Mutations in a nanobody against an actinomycete putative glutaredoxin

Target, putative glutaredoxin.1 from Actinomycetes: MQGTVTMYSTTWCGYCRRLKSQMDREGIAYNEINIEQDPESAAFVEKVNNGNQTVPTVLITPHGGGEDVVMTNPSLMQVRQALAG

Starting nanobody (VHH): EVQLVESGGGLVQPGGSLRLSCAASGRTIRVLLTAWYRQAPGKGRELVAGIVGRSITFYADSVKGRFTISRDNAKNTLYLQMNSLRPEDTAVYYCVARESEEPGTRSRPGDLTYYWGQGTLVTVSS

A model of the two together, with the target as the first chain:
Amino acid sequence: MQGTVTMYSTTWCGYCRRLKSQMDREGIAYNEINIEQDPESAAFVEKVNNGNQTVPTVLITPHGGGEDVVMTNPSLMQVRQALAG
Amino acid sequence: EVQLVESGGGLVQPGGSLRLSCAASGRTIRVLLTAWYRQAPGKGRELVAGIVGRSITFYADSVKGRFTISRDNAKNTLYLQMNSLRPEDTAVYYCVARESEEPGTRSRPGDLTYYWGQGTLVTVSS
């Protein structure tokens, strides 16, 4: 994999749980940030989602110097495609 | 250890401009988020502008179009260009950075480590 995956989540997010399960099954490493008591991360999520704290929000930081990718409620396929490049 | 030191604050007239700098020193870290916050007297700390990852910028609605955040990675320095300053921009401005965690890390509420500077005072007054 050619990037760092950061998933912004909440404790009770069903879509977050499903995406995590899929990434675990595929061996995709990711960092999870729970935004419920992290106002800085919540502010970022809110700003990239037009004022909504929509989760999961996934940030891909490419290792090879490409541009960051932010995806709202992505499918596993979308995450894989962003990591490929 | 990581230290953040802000500079560039001062007294400026309404409509004026200032550029704040935040120099990072100490241990080299991969930064996930870096941002400017401000705190006006008697108020809570509020986000002004931030950079997530390499290039994703975001701004508080109150400063959009007037403030520009940028970063010089070669100098380990974060900037905030503040134009068209207003009296309500008066505050202590703080630089903050959050380190990227190792892959596979699952953060819980309250587990996050942020580094904060000491602040630099900006006063916008006639």

The site spans a target helix carrying Glu40, Phe44 and Lys47, strand residues including Asn31 to Asn34, and a loop around Gly65 and Asp68. At the start, the binder's CDR2 loop meets the helix and that loop, while CDR3 runs along the strand. Residues are numbered sequentially along each chain, without an antibody numbering scheme. All structures and outcomes here are computed, and none has been checked by experiment.

1. What does P109N, in the binder's CDR3, do to the starting design? Predicted binding is unchanged. Pro109 rests against target Asn34, whereas Asn109 only grazes that residue and Glu32. The proline contact appears to be worth little, and the starting design remains the best so far.

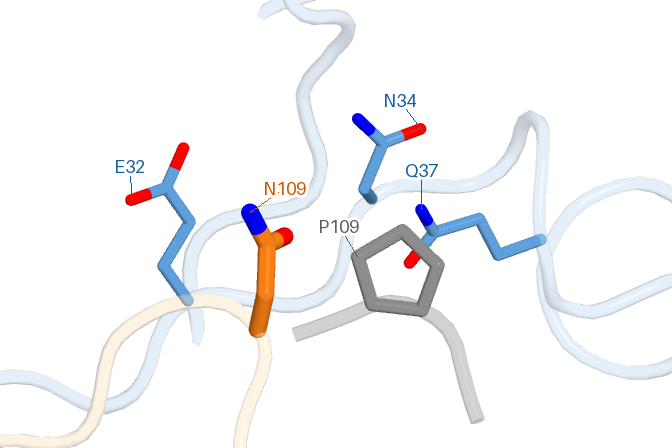
P109N near target Glu32, Asn34 and Gln37, with the old binder laid onto the new pose, the old side chain gray, the new one orange and target residues blue. Here and below, any dashes link polar atoms that lie close in one sampled model; the text follows the consensus of the predictions, so the two can differ.

2. How does V52F, in CDR2, fare? It ranks lower and is dropped. Val52 lies against Phe44 on the target helix, but Phe52 cannot be placed reliably, so there are no new contacts to interpret. A large, rigid ring may be hard to fit into this space.

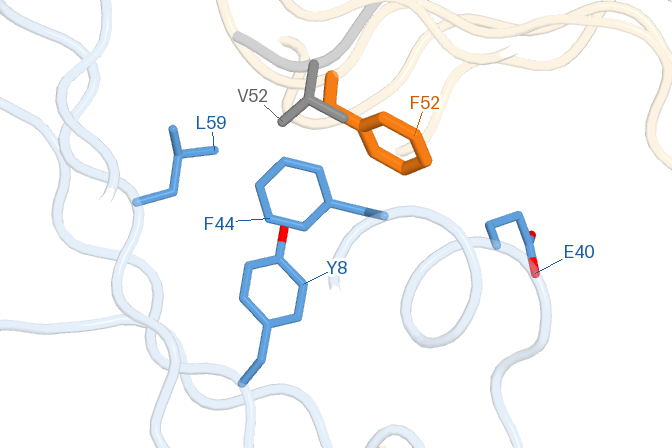
V52F with target Tyr8, Glu40, Phe44 and Leu59.

3. Does a small polar side chain in CDR3, P109S, make a difference? The mutation is predicted to be harmless, with no gain to keep. Ser109 gives up the proline's contact with target Asn34 and just brushes Glu32, again suggesting that the ring is dispensable.

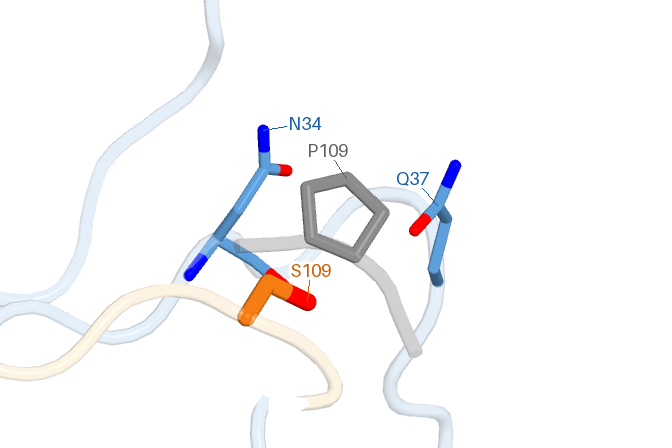
P109S beside target Asn34 and Gln37, with the old binder laid onto the new pose.

4. What happens when G104S gives a CDR3 glycine a side chain? The design ranks level with the start, which stays in place. Ser104 keeps the glycine's backbone hydrogen bond to target Tyr30, a bond that needs no particular side chain. Nearby, binder Pro103 gains contact with target Ala29, while binder Ser107 loses its backbone pairing with target Glu32.

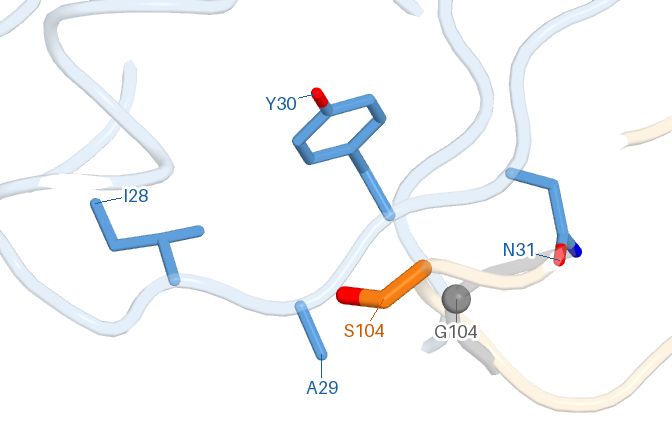
G104S with target Ile28, Ala29, Tyr30 and Asn31.

5. Where does P109Q, with its longer amide side chain, rank? It scores about the same as the start and is set aside. Gln109 skims target Glu32 in place of the proline's contact with Asn34, and binder Ser55 loses a backbone hydrogen bond to target Asp68. None of the polar replacements at 109 finds a firm partner.

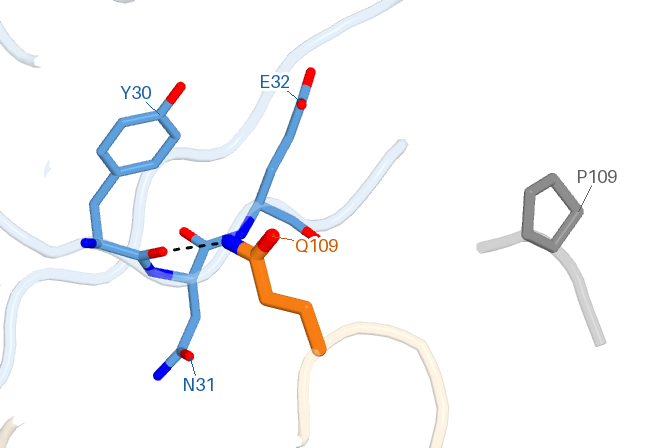
P109Q near target Tyr30, Asn31 and Glu32, with the old binder overlaid on the new pose.

6. What follows from E101P in CDR3? Predicted affinity rises, making this the best design so far. The backbone of Glu101 hydrogen-bonds to target Asn31, whereas Pro101 sits against that residue, and binder Arg98 gains a hydrogen bond to target Ser41. Proline restricts the backbone, so it may hold the loop in a shape that suits the strand.

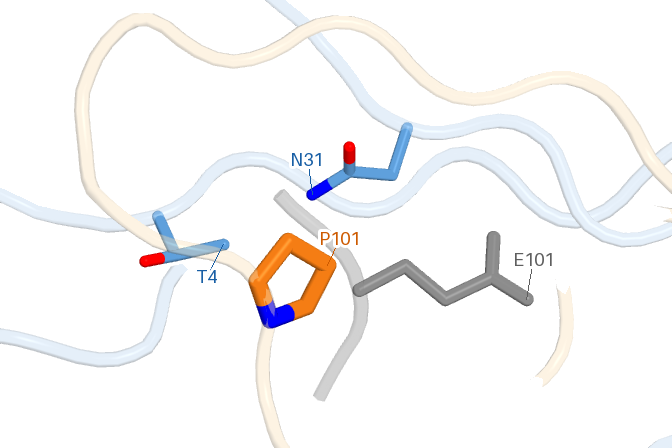
E101P with target Thr4 and Asn31.

7. With Pro101 carried forward, what does V52M do in CDR2? It scores above the best design so far and is kept. Valine reaches only target Phe44, while Met52 contacts Tyr8 as well. Its long, flexible, nonpolar chain plausibly fits between these rings in a way that rigid phenylalanine cannot. Elsewhere, binder Arg54 meets target Asp68 and the backbone of binder Thr57 bonds to target Lys47, although binder Arg98 lets go of target Ser41.

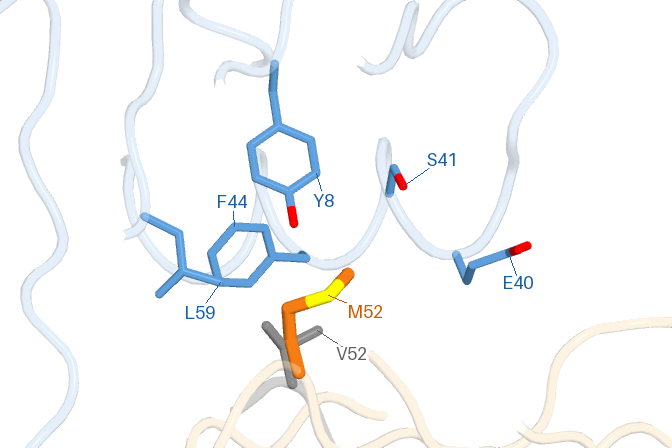
V52M among target Tyr8, Glu40, Ser41, Phe44 and Leu59.

8. Does another CDR3 proline, E102P, change the design that now holds Met52 and Pro101? Predicted affinity holds steady, and the mutation is not kept. Neither Glu102 nor Pro102 makes lasting contact with the target, so the lost charge and added stiffness seem to matter little here.

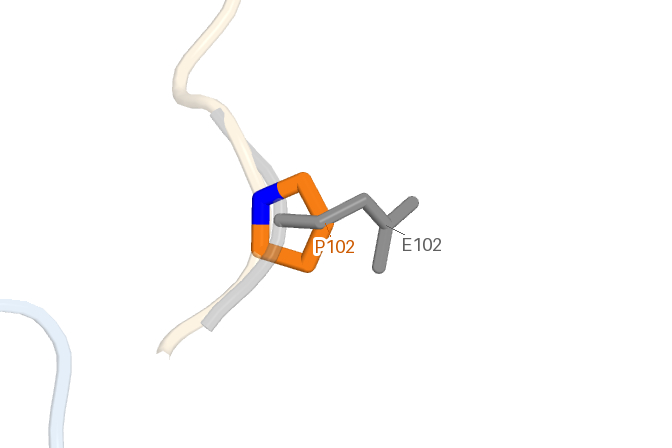
E102P, with no target residue close enough to be drawn.

9. How does M52I, an exchange of one nonpolar residue for another, compare? Predicted binding is sharply reduced, so Met52 stays. Ile52 still touches target Phe44 but loses Tyr8, and a new hydrogen bond from binder Arg54 to the backbone of target Gly64 does not compensate. Like valine, isoleucine branches close to the backbone and has less reach than methionine, which suggests that shape matters here beyond hydrophobicity.

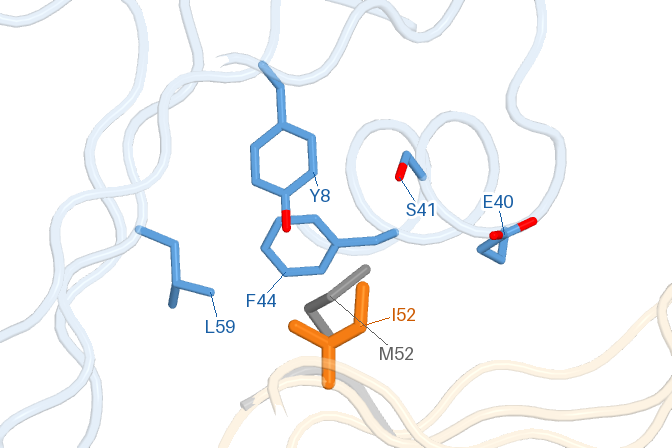
M52I among target Tyr8, Glu40, Ser41, Phe44 and Leu59.

10. What is the effect of S107H in CDR3? The ranking hardly moves, and serine is retained. Ser107 pairs with the backbone of target Tyr30 and Glu32 and hydrogen-bonds to Asn31. His107 keeps the Glu32 pairing and bonds to Asn31 through its own backbone. Reliance on main-chain atoms probably explains why the larger side chain is tolerated.

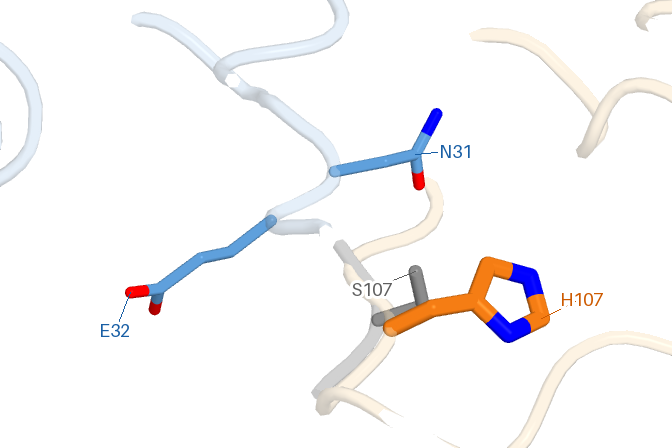
S107H with target Asn31 and Glu32.

11. What does L33E, in CDR1, bring? Predicted affinity falls steeply, and the mutation is discarded. In the best design so far, binder Leu33 leans on target Glu40, but the placement of Glu33 is too uncertain to read. Repulsion between neighboring carboxylates, together with the loss of nonpolar surface, is a reasonable guess at the cause.

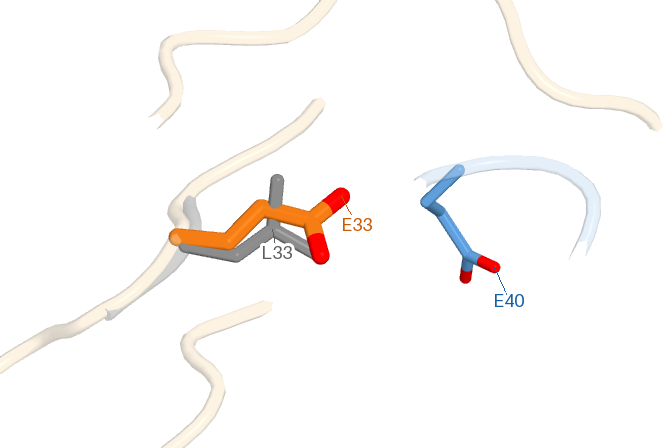
L33E with target Glu40.

12. Does loosening CDR3 with P103G alter the ranking? It stays about the same, so Pro103 remains. The proline lies against target His63, whereas glycine has no consistent partner. Binder Arg98 gains a hydrogen bond to target Ser41 as binder Ser107 loses its backbone pairing with target Glu32. These changes may be minor, or they may cancel.

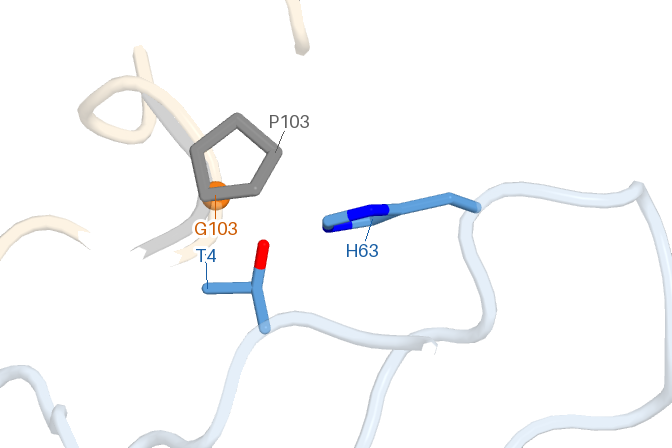
P103G with target Thr4 and His63.

13. How does the design respond to F58T in CDR2? It scores far below the best design so far, which keeps Phe58. That ring covers Glu40, Ala43, Phe44 and Lys47 on the target helix, while the smaller threonine reaches only Ala43 and Lys47. Binder Met52 picks up target Ser41, and binder Arg54 no longer rests against target Asp68. The likeliest cost is the loss of broad aromatic contact, especially with target Phe44.

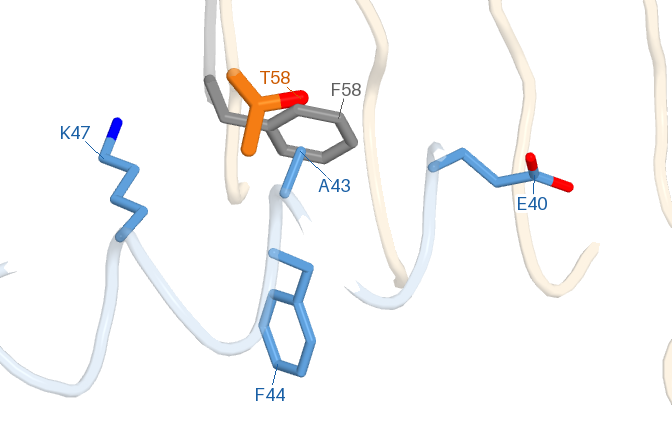
F58T with target Glu40, Ala43, Phe44 and Lys47.

14. What comes of G104R, which puts a long, charged side chain into CDR3? Predicted binding is unchanged, and glycine stays. Gly104 by now only grazes target Ala29, while Arg104 pairs with target Tyr30 through its backbone. The loop's other contacts shift: binder Pro103 moves from target His63 to Ala29, binder Arg98 and Pro101 gain hydrogen bonds, and binder Arg106 loses its salt bridge to target Asp24 and its bond to Tyr30. This stretch seems able to adopt comparable arrangements.

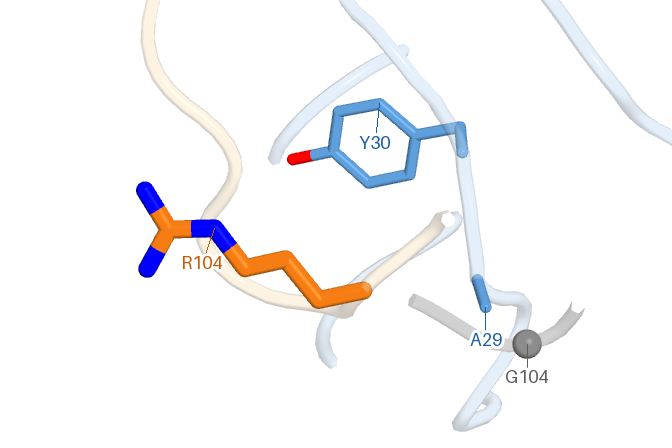
G104R beside target Ala29 and Tyr30, with the old binder laid onto the new pose.

15. Does removing a CDR2 charge with R54N matter? The mutation is predicted to be harmless but is not carried forward. Asn54 preserves the arginine's contacts with target Gly65, Gly66 and Asp68 and adds a hydrogen bond to the backbone of Pro62. Binder Ser55 and Ile56 also engage target Asp68, while binder Arg98 loses its salt bridge to target Glu40. A neutral hydrogen bond donor apparently serves this loop as well as a charged one.

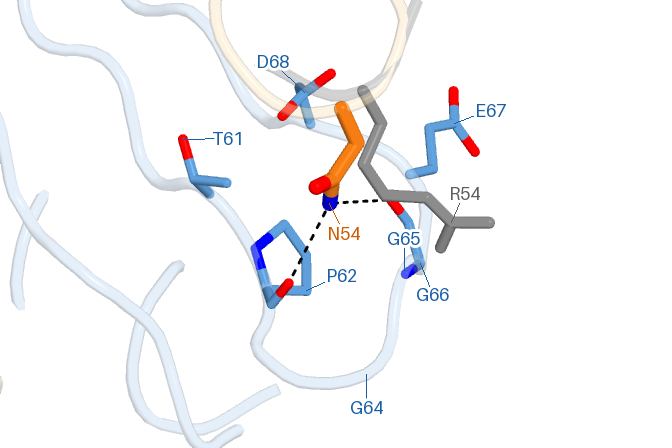
R54N with target residues including Pro62, Gly65, Gly66 and Asp68.

16. Where does I56D, also in CDR2, leave the design? It ranks far lower, and Ile56 is retained. Both side chains touch target Phe44, but aspartate sets a negative charge against that ring and close to target Asp68. Repulsion and the cost of shielding a charge from water probably both contribute. Binder Tyr114 also loses its hydrogen bond to target Asp38, though binder Arg98 gains one to target Ser41.

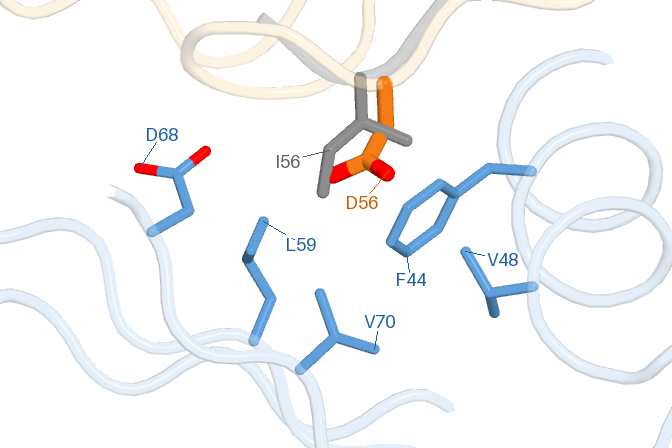
I56D among target Phe44, Val48, Leu59, Asp68 and Val70.

17. What does S100E do in CDR3? Predicted binding is improved, and the mutation is kept. Ser100 scarcely reaches target Thr4, whereas the longer Glu100 lies against it and hydrogen-bonds to both Thr4 and Thr61. Threonine hydroxyls are good donors for a carboxylate, which likely explains the gain. Binder Arg54 eases off target Asp68, and binder Arg98 bonds to target Ser41, although that bond also appears in designs that do not improve.

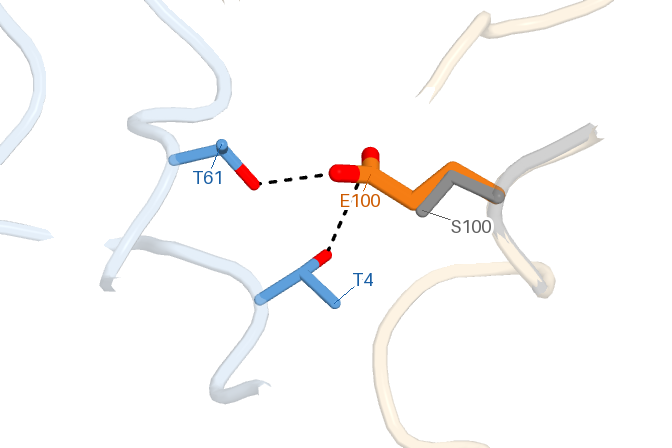
S100E with target Thr4 and Thr61.

The best design overall combines V52M, S100E and E101P. It ranks far above the start, and its interface is predicted with confidence.

Final nanobody: EVQLVESGGGLVQPGGSLRLSCAASGRTIRVLLTAWYRQAPGKGRELVAGIMGRSITFYADSVKGRFTISRDNAKNTLYLQMNSLRPEDTAVYYCVAREEPEPGTRSRPGDLTYYWGQGTLVTVSS

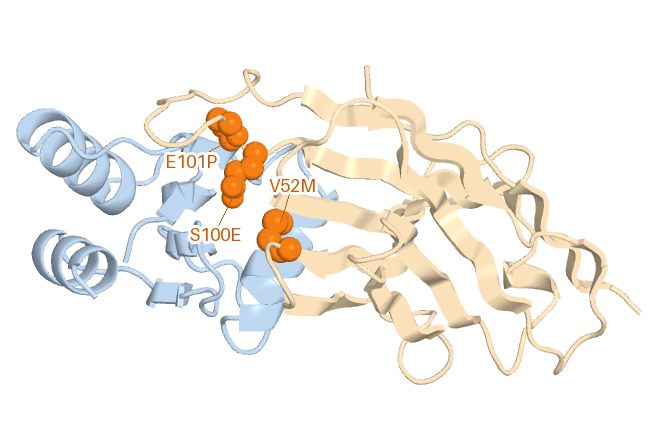
The whole final complex, with the target pale blue, the binder pale orange and the side chains that differ from the start as orange spheres.

The predictions favor a binder that surrounds target Phe44 with nonpolar side chains: a flexible methionine at 52 that also reaches target Tyr8, isoleucine at 56, and an aromatic ring at 58 spread across the helix. They also favor leucine at binder position 33, beside target Glu40. In CDR3 they prefer glutamate at 100, which reaches target Thr4 and Thr61, and proline at 101 against target Asn31. Binder Arg98 and Tyr114 engage target Asp38 and Glu40 in the final model, though no mutation tests them directly.

Binder positions 54, 102, 103, 104, 107 and 109 tolerate the replacements tried, probably because their contacts are light, absent or largely made with backbone atoms. The changes to avoid, by these predictions, are a branched or aromatic residue at 52, a small polar one at 58, and an acid at 33 or 56. Negative charge appears useful where the target offers hydroxyl partners, and costly beside the target's own Glu40 and Asp68.